Refining a minibinder against ATP synthase subunit delta

The starting design is a helical minibinder of 88 residues, modelled against ATP synthase subunit delta from Mesomycoplasma hyopneumoniae. Every structure and outcome here comes from computer prediction, and no binding has been measured.

Target sequence: MYLYKKNYYGYAESLLDISISENNVEKYINDCFFILSIIQNNQVLILLFKSHFVGKQEKFNIIDKIFSAKIEKILVNFLKVIAKNNLFLHYKQILLKYIKLANSHLSQTWGEIETAFPISSVMTSSFESILSKKLGKKVHLRHKINSKLISGIRIIVDNQIFENSLFSELKLLKQNLKKHLITKNDL

Starting binder sequence: MKKLKKLAKEAIKNGEIDPELLEIIVDVLSKKLEKDLPDDLEDAKAMLEFHEILYAIAENNPDKVSPEIIKQIKKAIKKLRKRVKKLQ

A model of the two together, with the target as the first chain:
Amino acid sequence: MYLYKKNYYGYAESLLDISISENNVEKYINDCFFILSIIQNNQVLILLFKSHFVGKQEKFNIIDKIFSAKIEKILVNFLKVIAKNNLFLHYKQILLKYIKLANSHLSQTWGEIETAFPISSVMTSSFESILSKKLGKKVHLRHKINSKLISGIRIIVDNQIFENSLFSELKLLKQNLKKHLITKNDL
Amino acid sequence: MKKLKKLAKEAIKNGEIDPELLEIIVDVLSKKLEKDLPDDLEDAKAMLEFHEILYAIAENNPDKVSPEIIKQIKKAIKKLRKRVKKLQ
């Protein structure tokens, strides 16, 4: 099996060069996660952006209206390029590649924590601390709700998935999550 | 191909769209349809199916989606059904 160095991985490398030159790498990481979250929570956008039945200009207009005030302009242009070049199915792979390259540049790791229910920022920070000790580098997590998640918690860091087998600290956090759920019925 | 239709059906069931994003999509596509209807039968059918998905999502979110947006979707569906019939 060959590793694919296709044109779309070249986009991730170009995004890194630009974000370094702007001294803005962390903002681009956050923006990449924002794009991932928007599309993942609005999956009809995948149908729209990959389609042949919606014209290029309409796709660009929709991209502008959703993203232009919220992410770096270079990333808005990137989304338009992949929509134009029939590469939109690869959007996730390209953005995750950028995040990996950017994390390596900053000597840190950005990840995502999925939960079946809301959690506090304090709990998110607790997971970050546990993972930072386990991985030996600074971990930042974006929180996302996935109500269909059987395990209740899933953590994705460096394209690796952690759902269980985290040590006793994870068990403590699970206990704290149970306590949080019990209190939600108090009004 | 088949996975995309499955994803569309699951999006309808789960109501997975932000009402503000739905409004953006509907506004842009409605303005396009006022200027140009699809010339190709397969494109017209696909655009119709897409708007039927949007309508189903809007119906699953009645408290969050304005009646005006629902009316715009219905109007687009009527235009597209007529266009599909003409192209057949």

The binder's second helix lays L21, I24, I25, V28, L29 and K32 across a largely helical patch of the target that includes L45, L48, V54, E58, I62 and I66. From the third helix, F50 rests against target V44, L47, L48 and F53. The first helix reaches target L47 and K50 through L4, and loop residue D18 makes a backbone hydrogen bond with target N42. Each variant is built on, and compared with, the best design so far, and all substitutions are in the binder.

Is A8F predicted to weaken or strengthen binding? A8, in the first helix, has no lasting contact with the target. The model says it weakens binding. The ring reaches target Q43 and L47, but binder V28 and L29 lose their contacts with target N61 and E58. A bulky, rigid ring here may shift the second helix.

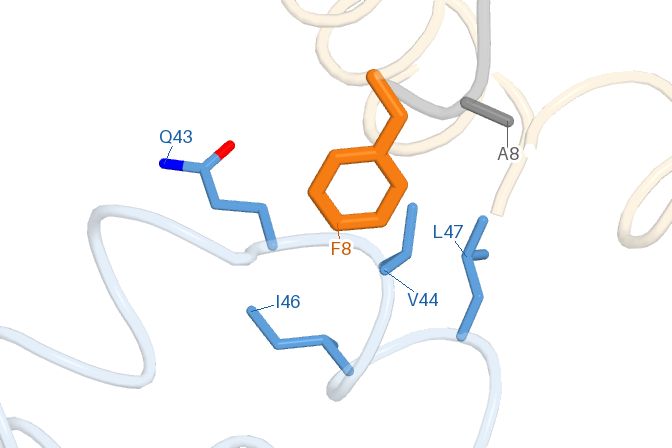
A8F beside target Q43, V44, I46 and L47, with the old side chain gray, the new one orange and target residues blue. Only one of the repeated predictions is pictured each time, with dashes for its possible hydrogen bonds; a bond that most other predictions lack is treated as absent in the text.

Is the binder expected to bind better with E16D+I17V+K32F? Loop residues E16 and I17 graze target N41, I17 also brushes N42 and V44, and K32 in the second helix lies against target E58. No, predicted binding is far worse. F32 still meets E58, but binder L29 no longer does, and V17 grazes only N42. Losing the positive charge beside a glutamate may hurt, though the shortened loop side chains could also be responsible.

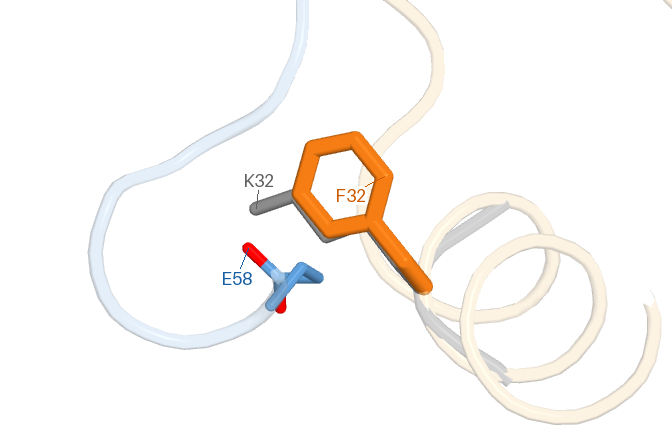
K32F beside target E58.

Is A11V predicted to be affinity-enhancing, affinity-reducing or neutral? A11, in the first helix, makes no consistent target contact. It is modelled as affinity-enhancing and is carried forward. V11 nestles against target Q43, V44 and L47. Binder L7 gains contact with target I46, and A8 and I53 with L47, while L4 loses L47 and D43 loses F53. The small branched side chain probably fills a gap that alanine leaves open.

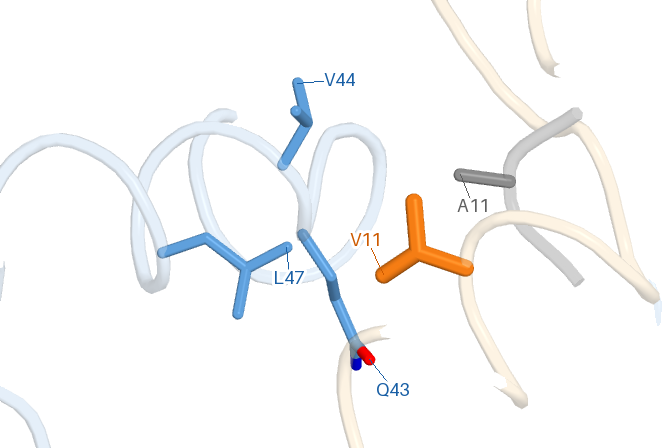
A11V beside target Q43, V44 and L47.

Does L7S+F50N weaken or strengthen modelled binding? L7, in the first helix, leans on target I46 and L47, and F50 covers target V44, L47, L48 and F53. It weakens predicted binding greatly, leaving no reliable placement for the binder. Both substitutions put smaller polar groups against a greasy surface, which probably removes essential packing, but their shares cannot be separated.

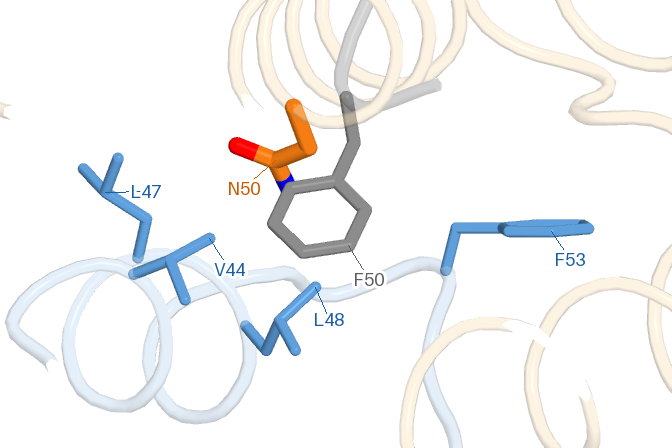
F50N beside target V44, L47, L48 and F53.

Should the binder bind better with P19Q? P19, at the start of the second helix, only skims target K148. No, predicted binding is about the same. Q19 finds no stable partner, which suggests a peripheral position. Binder L29 loses its contact with target E58 at no evident cost.

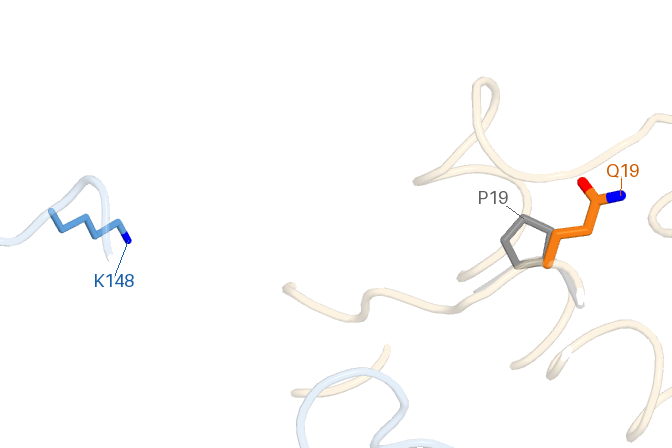
P19Q beside target K148.

Would L29A be classed as affinity-enhancing, affinity-reducing or neutral? L29, in the second helix, lies against target E58, and in the starting design also meets V54. The prediction is strongly affinity-reducing, and the model cannot settle on a bound arrangement. The E58 contact alone is a poor explanation, since P19Q loses it harmlessly. Leucine's bulk may fill the space near target V54 or support the binder's own fold.

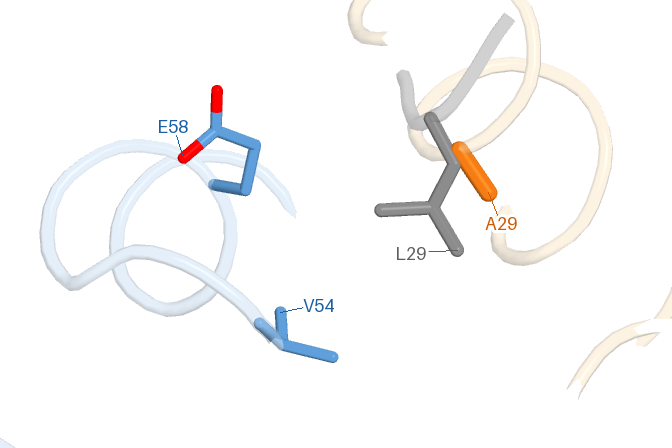
L29A beside target V54 and E58.

Is A46G+I57L expected to weaken or strengthen binding? Both positions are in the third helix, where A46 contacts target F53 and I57 contacts target V44. Predicted binding strengthens, and both substitutions join A11V in the best design so far. G46 only brushes F53, while L57 stays against V44. Binder D43 regains F53 and I53 loses target L47. The helix may sit a little more comfortably, but neither substitution can be credited alone.

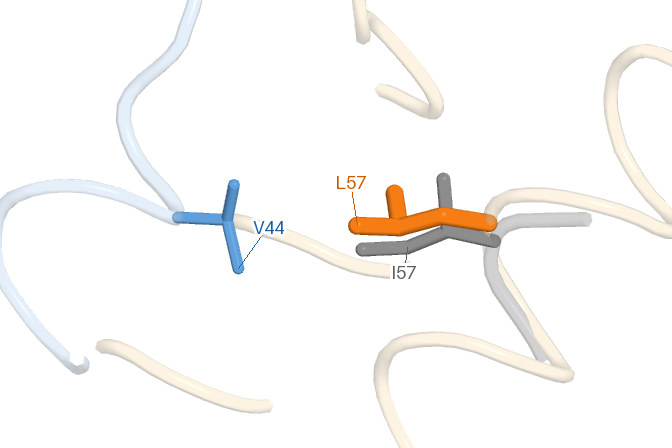
I57L beside target V44.

Does the model favor binding with L21R+F50Y? L21, in the second helix, sits against target N42 and I66, and F50 lies on the hydrophobic patch around target L47. No, predicted binding is far worse, with no trustworthy position for the binder. Arginine brings a long, charged side chain next to I66, and tyrosine adds a hydroxyl to a well-packed ring. This variant alone cannot show which matters.

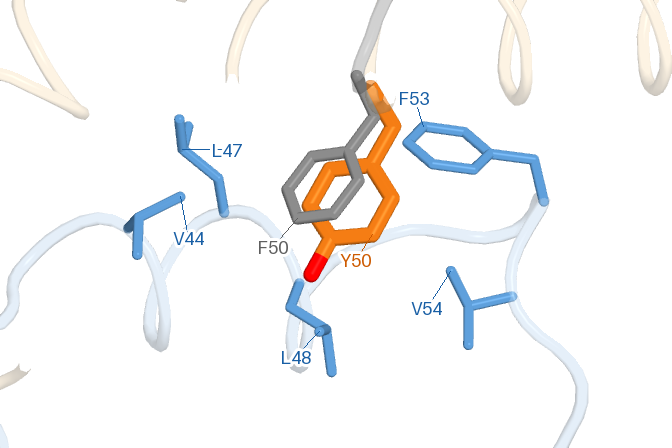
F50Y beside target V44, L47, L48, F53 and V54, with the variant overlaid on the earlier design's pose.

Is L4E+A8S+F50Y modelled as affinity-enhancing, affinity-reducing or neutral? In the first helix, L4 now grazes target L47 and K50, and A8 grazes L47, while F50 covers its usual patch. The prediction is neutral. E4 forms a salt bridge with target K50, and S8 still skims L47. Y50 keeps the ring's contacts and adds a hydrogen bond to the backbone of target V44. Since tyrosine can fit here, L21R is the likelier cause of the previous loss.

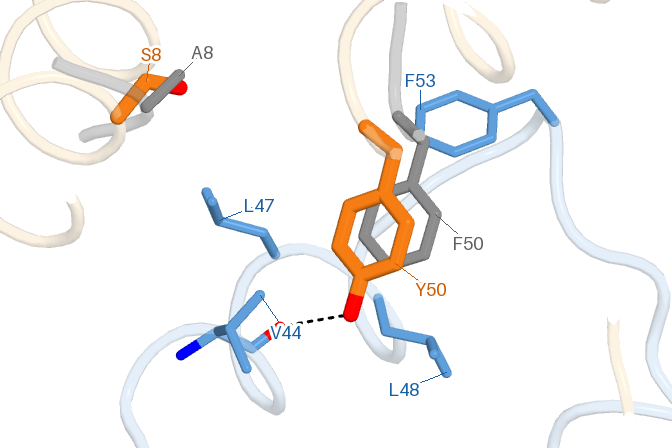
F50Y and A8S with target V44, L47, L48 and F53.

Does N14Q+V65T weaken or strengthen predicted binding? N14, in the first helix, lightly touches target Q43, and V65 sits in a loop with no regular target contact. It does neither, and modelled binding holds steady. Neither new residue keeps a target partner, and binder I24 loses contact with target I66. Both positions probably lie too far out for these modest changes to matter.

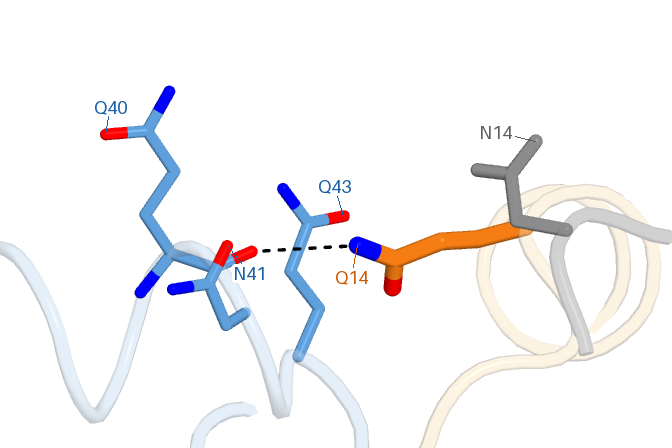
N14Q beside target Q40, N41 and Q43.

Is the binder expected to bind better with N14Q alone? Again, N14 only brushes target Q43. No, the prediction is about the same. Q14 skims the same residue, and binder L4 gains contact with target L47. Lengthening the amide side chain by one carbon appears to add little.

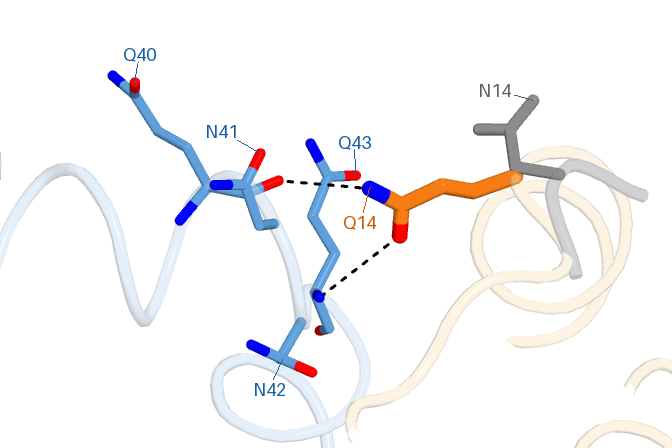
N14Q beside target Q40, N41, N42 and Q43.

Should A8M count as affinity-enhancing, affinity-reducing or neutral? A8 makes only glancing contact with target L47. It is computed to be neutral. M8 does settle against L47, so added contact need not improve a design. Flexible methionine may adapt where phenylalanine could not, although A8F was tested in an earlier design.

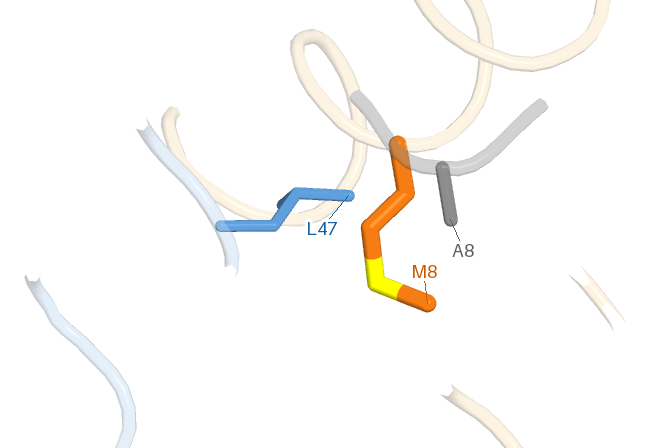
A8M beside target L47.

Would V11T weaken or strengthen binding in the model? V11 rests on target Q43, V44 and L47. Neither; predicted binding stays level. T11 keeps close contact only with V44. Threonine has nearly the shape of valine, so the advantage over alanine may come more from a branched side chain reaching V44 than from hydrophobicity.

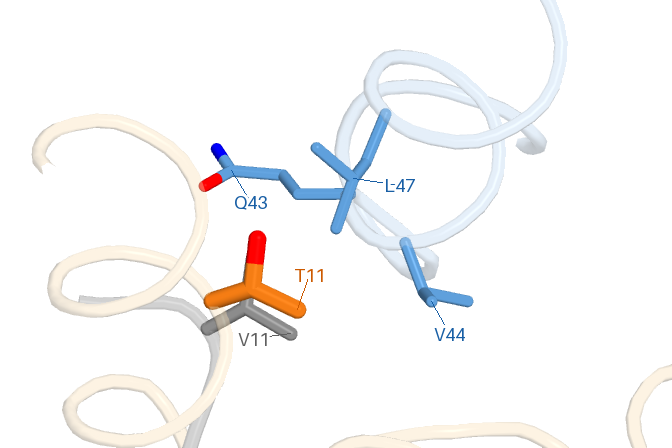
V11T beside target Q43, V44 and L47.

Does the binder bind better in the model with E16L+K32R? E16 grazes target N41, and K32 lies along target E58. No, predicted binding is about the same. L16 skims N41 and N42, while R32 keeps the E58 contact and forms a salt bridge with it. Arginine preserves lysine's charge and long reach, which may be all this position needs.

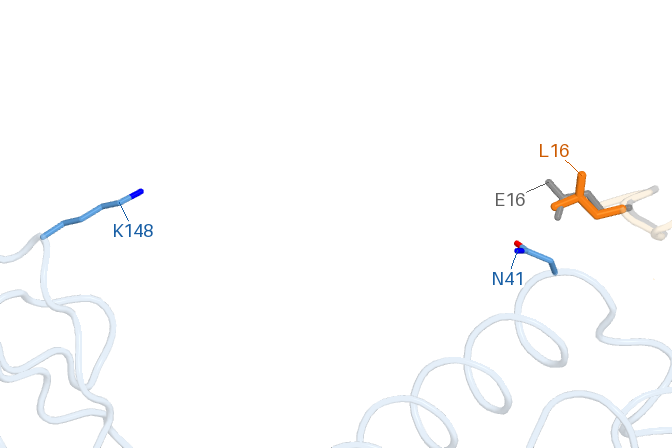
E16L beside target N41 and K148.

Is E16K+L21I+N60L expected to be affinity-enhancing, affinity-reducing or neutral? E16 brushes target N41, L21 contacts target N42 and I66, and N60 in the third helix has no persistent target contact. The prediction is affinity-enhancing, and all three substitutions are kept. I21 retains leucine's partners and also reaches target L45, K16 grazes N41 and N42, and L60 stays clear of the target. Better packing at position 21 is a plausible reason, but no variant isolates it.

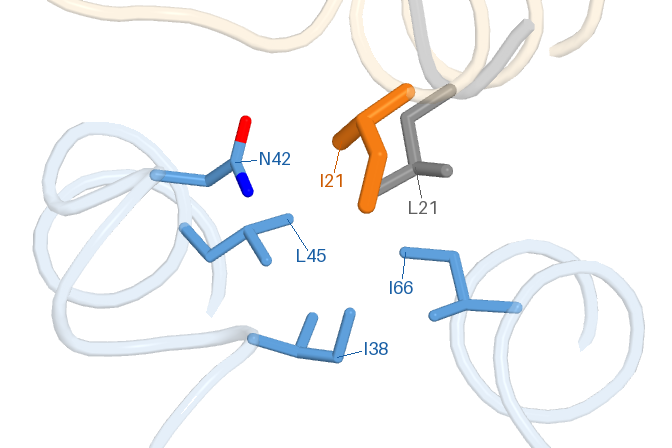
L21I beside target I38, N42, L45 and I66.

Is K3R+I24V+D43N predicted to weaken or strengthen binding? K3, in the first helix, has no settled partner, I24 in the second meets target I62, K65 and I66, and D43 in the third meets target F53. Neither; modelled binding is steady. R3 reaches target L89, the shorter V24 loses I66, and N43 stays against F53. These conservative changes may each matter little, or their effects may cancel.

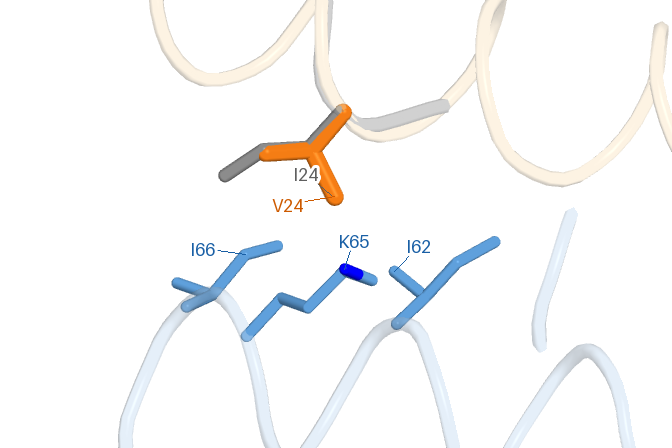
I24V beside target I62, K65 and I66.

The best design overall carries A11V+E16K+L21I+A46G+I57L+N60L. It is predicted to bind far better than the starting design, and the model is confident in its interface.

Final binder sequence: MKKLKKLAKEVIKNGKIDPEILEIIVDVLSKKLEKDLPDDLEDAKGMLEFHEILYALAELNPDKVSPEIIKQIKKAIKKLRKRVKKLQ

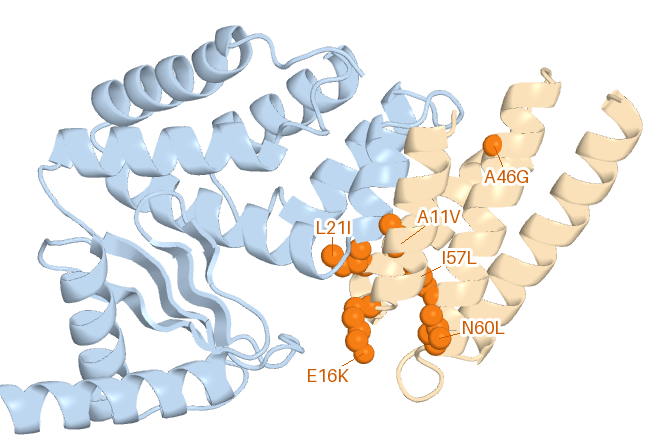
The whole final complex, with the target pale blue, the binder pale orange and side chains that differ from the start as orange spheres.

The predictions favor a binder that covers the target's hydrophobic patch with well-fitted side chains. Binder position 50 suits an aromatic ring, phenylalanine or tyrosine, over target V44, L47, L48 and F53. Position 11 favors a small branched residue against target V44, with L57 meeting the same residue and L7 covering target I46 and L47. Along the second helix, the favored design has isoleucine at 21 against target L45 and I66, aliphatic residues at 24, 25 and 28, and leucine at 29 near target V54. At the edges, it keeps D18 hydrogen bonded to target N42 and a positive residue at 32 beside target E58.

The predictions argue against alanine at binder position 29 and phenylalanine at 8. With less certainty, because they were tested only in combinations, they also disfavor arginine at 21, small polar residues at 7 and 50, and phenylalanine at 32. Variants that add salt bridges or a hydrogen bond show no predicted gain, so fitting the hydrophobic surface appears to matter most.